Reading substitutions in an antibody Fv against a bacterial KTSC domain-containing protein

The target, a bacterial KTSC domain-containing protein: MYMNRIPVSSSNLASVGYDPGTQSLEVEFLHGGIYRYSGVPSSIYDGLMAADSHGTYFDRYVKKAGYSYQKIR

The starting antibody Fv: VH: QVQLVQSGAEVKKPGASVKVSCKASGYTSTSRVIHWVRQAPGQGLEWMGYIIMSFDSTNYHQNFKDRVTMTRDTSISTAYMELSRLRSDDTAVYYCARLGLTADGGLVFDPWGQGTTVTVSS VL: DIVMSQSPSSLSASVGDRVTITCKSSQSVLLEKFGLNQLAWYQQKPGKSPKLLIYWADKLDSGVPDRFSGSGSGTDFTLTISSLQPEDFATYYCQQRYDPYTFGQGTKLEIK

Here is the predicted structure of the unmutated complex.
Amino acid sequence: MYMNRIPVSSSNLASVGYDPGTQSLEVEFLHGGIYRYSGVPSSIYDGLMAADSHGTYFDRYVKKAGYSYQKIR
Amino acid sequence: QVQLVQSGAEVKKPGASVKVSCKASGYTSTSRVIHWVRQAPGQGLEWMGYIIMSFDSTNYHQNFKDRVTMTRDTSISTAYMELSRLRSDDTAVYYCARLGLTADGGLVFDPWGQGTTVTVSS
Amino acid sequence: DIVMSQSPSSLSASVGDRVTITCKSSQSVLLEKFGLNQLAWYQQKPGKSPKLLIYWADKLDSGVPDRFSGSGSGTDFTLTISSLQPEDFATYYCQQRYDPYTFGQGTKLEIK
């Protein structure tokens, strides 16, 4: 299944996508690499998109939260 | 000190469409999500959907998916909600609200617009 | 949708009373990795938009009087007003934010 990602304005992130059906969050970094995080509730994605700093929110509430992830590119 | 100011009350006939505007003013960030919630007379609050202002990306509640369109004009910091094929049971106050984050990361609807009364009657 | 059920639907009370309003969700709204509940409480007066009181189930929003408190976790939540004031007569709504977005049907608090 292809996931659509939305470009974001951030010093670290290039784009973000979310599939509520699979609870999967995909993140593309500006330095390259695309990661898929599993078991991410939709409220985390909503907070990420609402945050003043996408990168800061991602670091605290996705990366440091310890969701399982896989590099897909 | 963000404020949301909505367009004025509307009276519509069944079958028509209505488009409500929600203008953000005050000191604001570049990233925003605007939610729409309605309240029929004497009833509770019903979530309709949201739009991500920086990208024309929407998520609609399935009860409205076929009739609602949410759009935005970032040049004037304004979100729009259009509801088509109006029925008498669409009579309600329609609110916009910003999805915000507290300093400790809580998700909140704050602020809310003042509400727009839409009356659908023959 | 996660269904939010409030109890009671309405209640009459006097100034100075302690009141309790409950909210139950059909599914857990706990972010387990954080130990935080995606549950908010709003106050709405007639003709006005809702006003945020509490987020994370138990955190008071800035400027909300400390007679308001929230408690609970997972599926069962409580809003308590320890000593009612005249300005507290309003309708109260819980809202979950775990999976977009549903409100309880409201609890109308009236003066006795």
């Amino acid at each position: 299944m292809y996931m659509n990602r939305i470009p974001v304005s951030s010093s670290n992130l290039a784009s973000v996508g979310y599939d509520p059906g699979t609870q999967s969050l995909e993140v593309e970094f500006l330095h390259g690499g695309i990661y898929r995080y599993s078991g991410v509730p939709s409220s985390i994605y909503d907070g990420l998109m609402a945050a003043d700093s996408h990168g800061t929110y991602f670091d605290r509430y996705v990366k440091k939260a310890g969701y399982s992830y896989q590099k897909i590119r | 000190q963000v404020q949301l100011v909505q367009s004025g009350a509307e009276v519509k006939k069944p079958g028509a469409s209505v488009k409500v505007s929600c203008k953000a003013s005050g000191y604001t960030s570049t990233s925003r999500v605007i939610h729409w919630v309605r309240q029929a007379p004497g009833q509770g609050l019903e979530w309709m959907g949201y739009i991500i202002m920086s990208f024309d990306s929407t998520n609609y509640h399935q009860n409205f998916k076929d009739r609602v369109t949410m759009t935005r004009d970032t040049s004037i910091s304004t979100a729009y909600m259009e509801l088509s094929r109006l029925r008498s049971d669409d009579t309600a106050v329609y609110y916009c609200a910003r999805l915000g984050l507290t300093a400790d990361g809580g998700l909140v609807f704050d602020p809310w617009g003042q509400g727009t009364t839409v009356t659908v009657s023959s | 949708d996660i269904v939010m059920s409030q109890s009671p639907s309405s209640l009459s009370a006097s100034v100075g009373d302690r009141v309790t309003i409950t909210c139950k969700s059909s599914q857990s709204v706990l972010l387990e990795k954080f130990g935080l509940n995606q549950l908010a409480w709003y106050q709405q007066k007639p003709g006005k938009s809702p006003k945020l009181l509490i987020y994370w189930a138990d955190k008071l929003d800035s400027g909300v009087p400390d007679r308001f408190s929230g408690s609970g976790s997972g599926t069962d939540f409580t809003l308590t007003i320890s000593s009612l004031q005249p300005e507290d007569f309003a309708t109260y709504y819980c809202q979950q934010r775990y999976d977009p977005y549903t409100f309880g049907q409201g609890t109308k608090l009236e003066i006795k």

The site is largely helical, centred on target residues P41 to D52, with Y57, Y61 and A65 to Y67 contributing, along with a loop around I6. The light chain covers the P41 end and the heavy chain the A50 end. Binder residues carry H: or L: for heavy or light, and target residues have no prefix. Numbering is sequential along each chain.

Every structure and binding outcome here comes from computation, and none from measurement. Each variant is built on, and compared with, the best design so far, called the incumbent.

Does S to Y at position H:54, together with Y to F at position L:98, make predicted binding tighter or looser? H:S54 has no steady target contact, while L:Y98 rests on P41 and makes a backbone hydrogen bond with S42.

Tighter, by prediction, and both substitutions enter the incumbent. H:Y54 still makes no steady contact, whereas L:F98 lies against P41 and S43, and L:F34 gains I44. Dropping the hydroxyl may let the ring settle better, but this variant cannot apportion the credit.

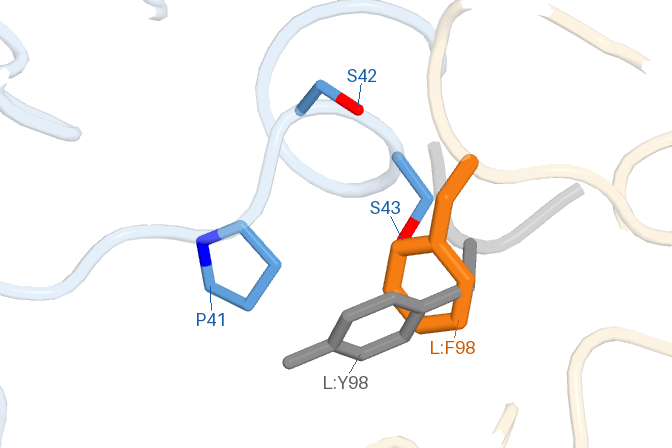
Y to F at position L:98 beside P41, S42 and S43, with the old side chain gray, the new one orange and target residues blue. The close-ups each come from a single predicted structure, whose polar contacts are dashed; the description keeps to bonds found in a majority of the models.

What do F to W at position L:34 and F to I at position L:98 do to binding? The first phenylalanine touches I44, Y61 and A65, the second P41 and S43.

They weaken predicted binding, so the incumbent stays. L:W34 misses I44, L:I98 keeps neither packing contact, and L:Q38 loses its hydrogen bond to S43. Both replacements are hydrophobic, which suggests that shape matters, though either could be responsible.

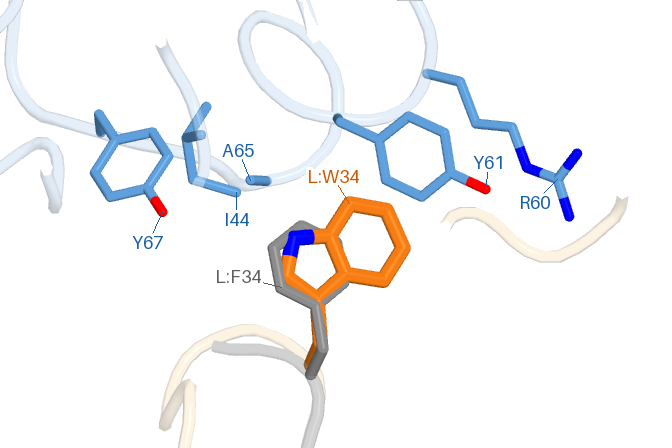
F to W at position L:34, with I44, Y61 and A65.

Is the variant with L to T at position H:107 modelled as a better binder? This CDR-H3 leucine lies against S43 and D46.

No, it is predicted to be far poorer. The model cannot place it reliably on the target, so there are no new contacts to read. A shorter, more polar threonine may cover the central helix inadequately.

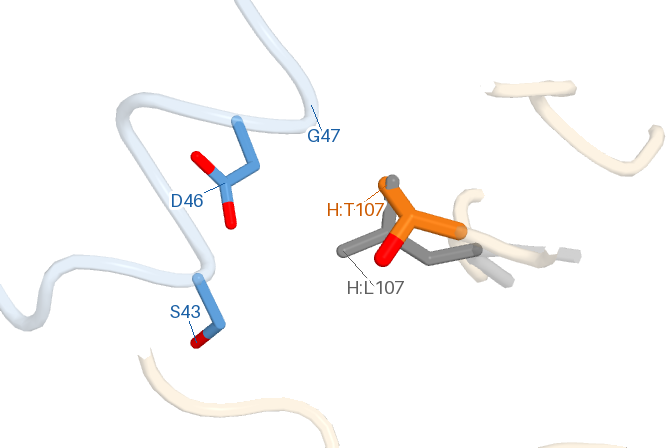
L to T at position H:107, with S43, D46 and G47.

Does Y to F at position H:54, a CDR-H2 residue without a steady target partner, improve predicted binding?

No, it is computed to be roughly neutral, and tyrosine stays. Phenylalanine finds no partner either, so the hydroxyl appears to matter little in this setting.

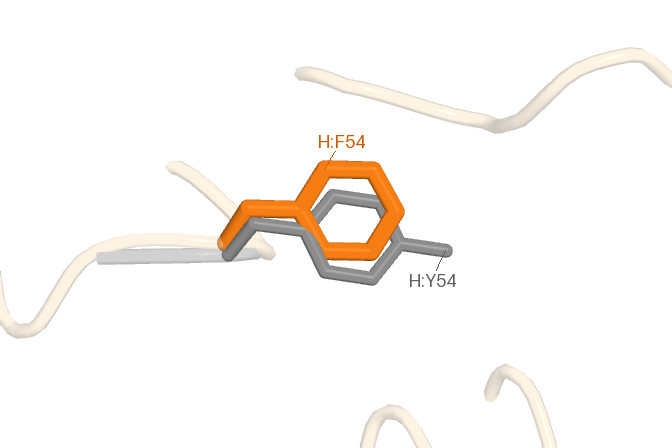
Y to F at position H:54, with no target residue near enough to draw.

Is there any penalty from L to A at position H:99, where the CDR-H3 leucine meets D46 and A50?

Yes, a penalty is predicted. Alanine keeps D46 but no longer reaches A50. Elsewhere, H:F55 leaves M49 and L:K33 loses a hydrogen bond to the G66 backbone. The leucine probably fills space that helps seat the other loops.

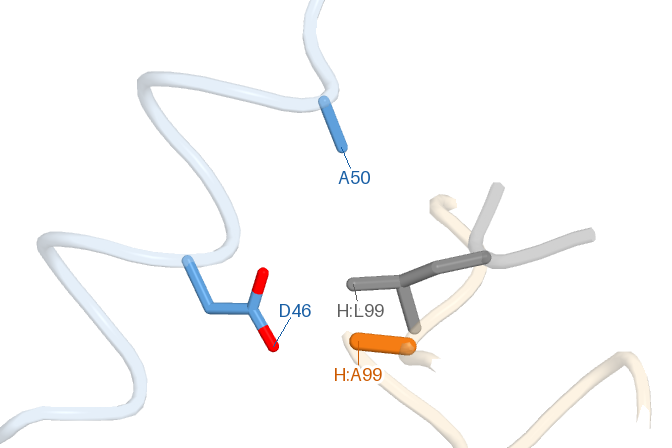
L to A at position H:99, with D46 and A50.

Would weaker binding be predicted for L to F at position L:31 combined with F to L at position L:34? In CDR-L1, the leucine touches P41 and I44, and the phenylalanine I44, Y61 and A65.

Yes, much weaker binding is predicted, and no dependable arrangement of the complex emerges. The swap preserves composition, so the placement of bulk around I44 probably matters, although the two effects cannot be separated.

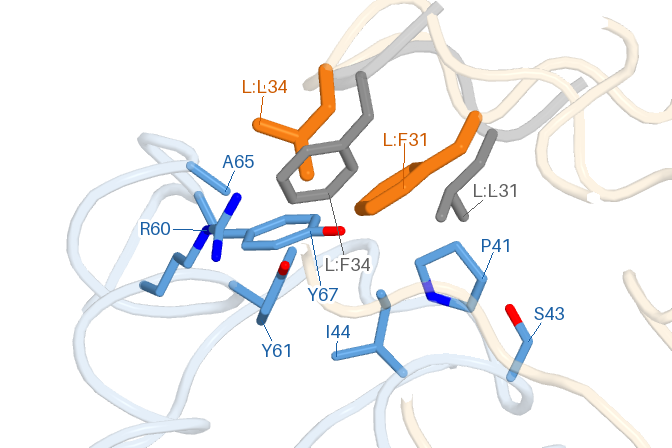
L to F at position L:31 and F to L at position L:34, with P41, I44, Y61 and A65.

Does R to L at position L:97, where the CDR-L3 arginine only grazes S43, tighten or loosen modelled binding?

It tightens predicted binding greatly, and this variant becomes the incumbent. Leucine also just grazes S43, and the one addition, L:D99 approaching the similarly charged D46, would ordinarily be unfavorable. The contacts do not explain the gain. Perhaps a neutral side chain is easier to shelter from water here.

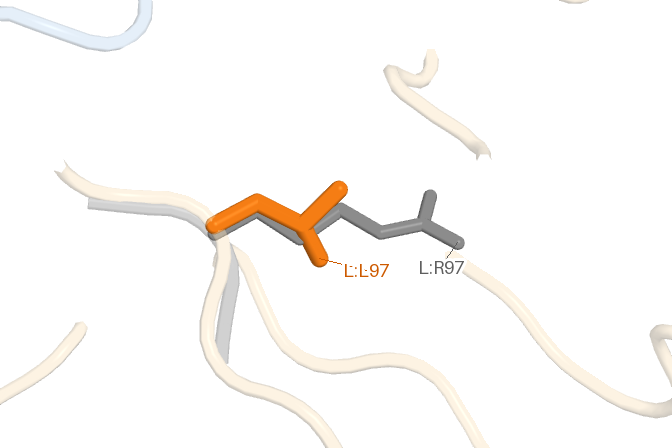
R to L at position L:97, with no target residue near enough to draw.

What does F to R at position L:98 do, given that the ring sits against P41 and S43?

It sharply weakens modelled binding. Arginine keeps P41 and forms backbone hydrogen bonds with S43, while L:D99 gains bonds to S42. However, L:L31 leaves I44, H:L107 leaves D46, and L:Q38 loses its bond to S43. The added polar contacts apparently cannot repay the disturbed packing.

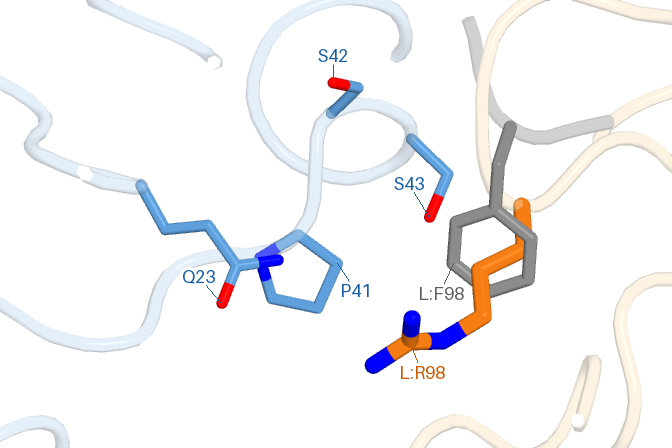
F to R at position L:98, with P41, S42 and S43.

Is Y to F at position H:54 expected to make a better binder now that L:L97 is present? The tyrosine still lacks a steady contact.

No, the two are predicted to be on par, and tyrosine remains. Phenylalanine again fails to engage the target, which probably explains the indifference.

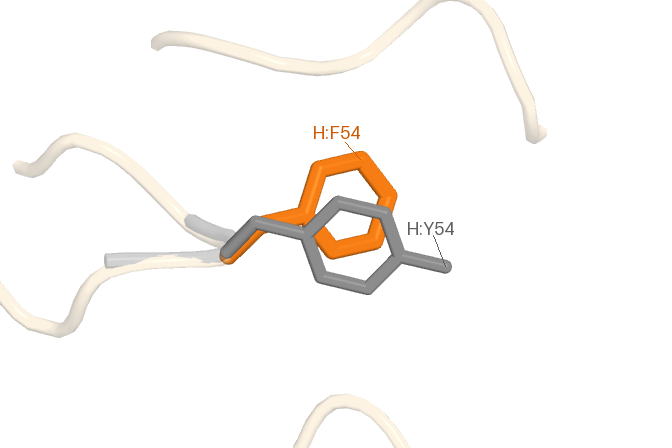
Y to F at position H:54, with no target residue within drawing range.

Does S to N at position H:57 improve computed binding? This CDR-H2 serine only brushes I6.

No, the prediction is about level, and serine stays. Asparagine does settle against I6, but a little more contact with this loop seems to be worth little.

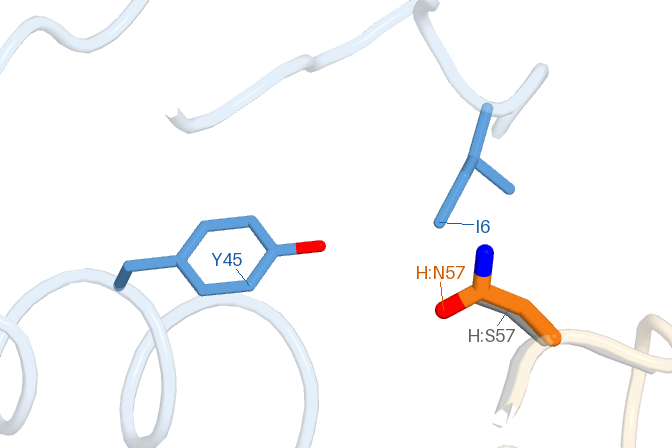
S to N at position H:57, with I6 and Y45.

Is there a cost to L to D at position H:101, where the CDR-H3 leucine covers G47, A51 and Y57?

Yes, predicted binding suffers. Aspartate keeps A51 and hydrogen bonds to the D52 backbone, but gives up G47 and Y57 and brings its negative charge near that of D52. Lost hydrophobic cover and repulsion likely outweigh the new bond.

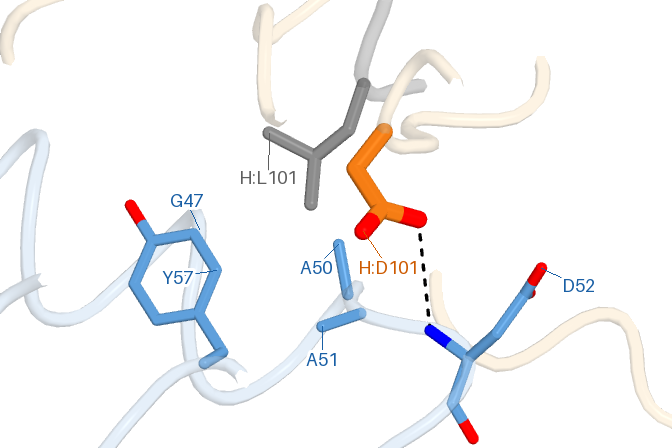
L to D at position H:101, with G47, A51, D52 and Y57.

Would one expect V to W at position H:33 to weaken binding? The CDR-H1 valine rests on A50.

Yes, far weaker binding is predicted. Tryptophan contacts D46 and M49 instead, while H:I52 loses M49 and H:L99 loses A50. The large ring seems to displace neighbours that already fit the helix.

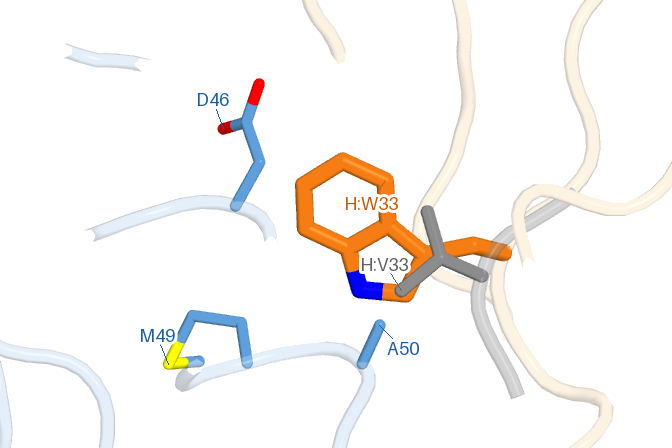
V to W at position H:33, with D46, M49 and A50.

Is modelled binding tighter or looser after Y to A at position L:101, whose tyrosine hydrogen bonds to D46?

Much looser, the prediction says. Alanine has no steady target contact, and the bond from L:Q38 to S43 disappears too. The tyrosine probably supplies both the reach and the donor group that the acidic D46 needs.

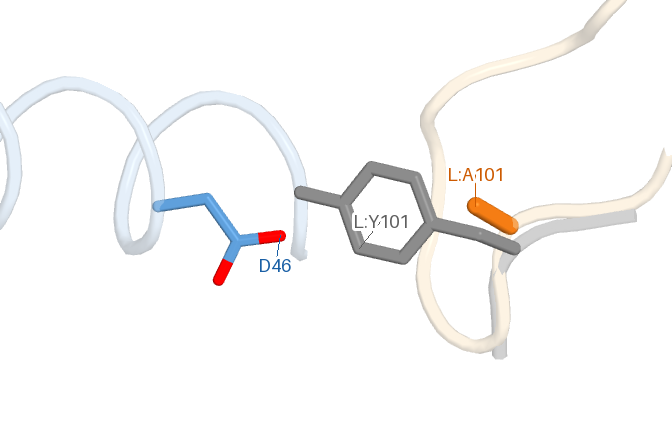
Y to A at position L:101, with D46.

What happens with F to Y at position L:98, which restores the starting residue where phenylalanine touches P41 and S43?

Computed binding falls steeply. Tyrosine keeps P41 but trades packing against S43 for a bond between backbones. As with isoleucine and arginine here, L:L31 loses I44 and L:Q38 its bond to S43. This variant isolates the hydroxyl and suggests that, at least in this incumbent, a plain ring fits best.

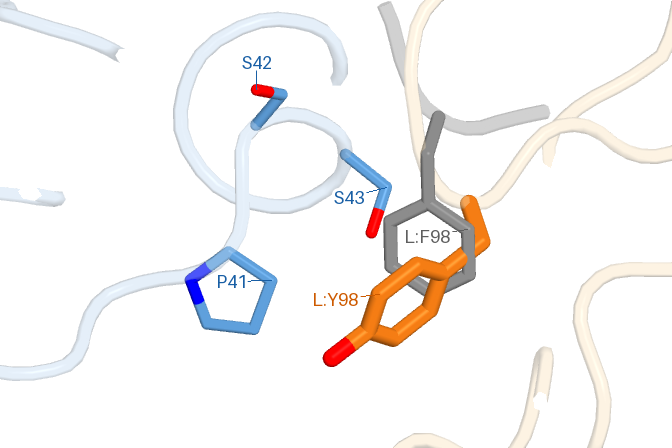
F to Y at position L:98, with P41, S42 and S43.

Is the variant with D to E at position H:104 predicted to be the better binder? In the incumbent, this CDR-H3 aspartate scarcely reaches Y61.

No, they are modelled as comparable, and aspartate stays. Glutamate merely skims R60 and Y61, and H:L101 loses G47. With the same charge and so little contact, the extra length seems unimportant.

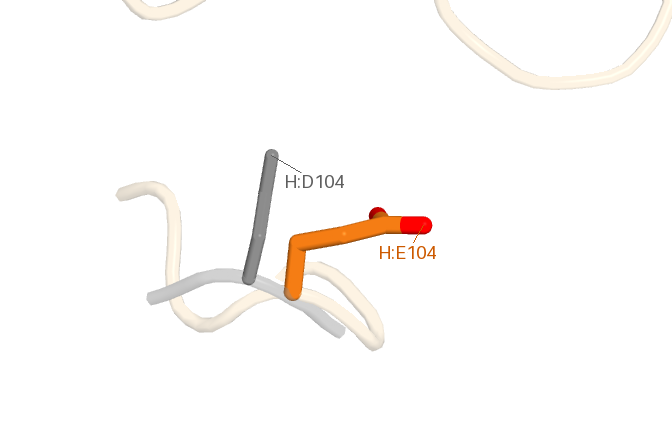
D to E at position H:104, with no target residue near enough to draw.

Does F to A at position H:55 improve modelled binding? This CDR-H2 ring lies across I6, P7, V8 and M49.

Yes, by prediction, and the variant becomes the incumbent. Alanine hardly reaches I6, but neighbouring H:Y54 now lies against M49 and hydrogen bonds to its backbone, while H:D104 makes a backbone hydrogen bond with Y61. Removing one ring may let the adjacent one take a more useful place.

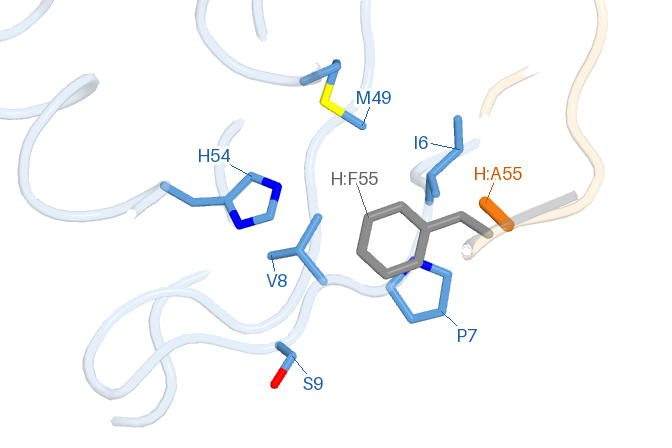
F to A at position H:55, with I6, P7, V8 and M49.

This incumbent is the best design overall: VH: QVQLVQSGAEVKKPGASVKVSCKASGYTSTSRVIHWVRQAPGQGLEWMGYIIMYADSTNYHQNFKDRVTMTRDTSISTAYMELSRLRSDDTAVYYCARLGLTADGGLVFDPWGQGTTVTVSS VL: DIVMSQSPSSLSASVGDRVTITCKSSQSVLLEKFGLNQLAWYQQKPGKSPKLLIYWADKLDSGVPDRFSGSGSGTDFTLTISSLQPEDFATYYCQQLFDPYTFGQGTKLEIK

It carries S to Y at position H:54, F to A at position H:55, R to L at position L:97 and Y to F at position L:98. It is predicted to bind far better than the start, with a confidently modelled interface.

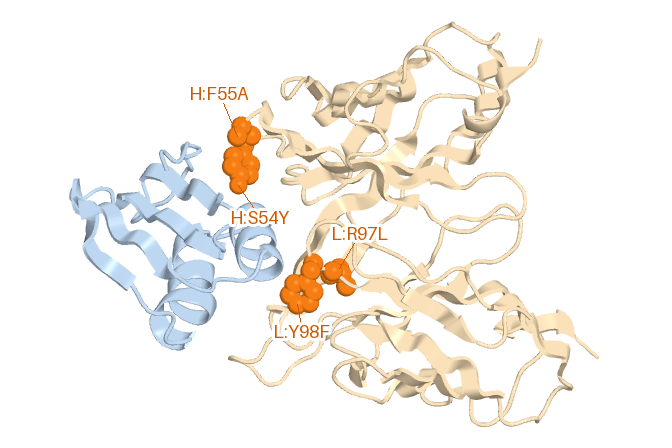
The final complex, with the target pale blue, the binder pale orange and side chains that differ from the start as orange spheres.

Against this target, the predictions favor closely fitted hydrophobic side chains along the central helix. Around P41 to I44, that means phenylalanine at L:98 and leucine rather than arginine at L:97. They also favor keeping L:L31 and L:F34, though these are changed only in double substitutions. From S43 to A51, they favor leucines at H:99, H:101 and H:107 and a compact valine at H:33. Near M49, they favor a small residue at H:55 beside H:Y54, whose hydroxyl is untested once it engages the target.

Among polar contacts, the predictions favor preserving the bond from L:Y101 to D46 and, on indirect evidence, that from L:Q38 to S43. H:R32 also forms a salt bridge with D52, though its worth is untested, while H:57 and H:104 tolerate conservative changes. The things to avoid are shortening the CDR-H3 leucines, crowding H:33, placing an acid near D52, and giving up fitted packing for extra hydrogen bonds.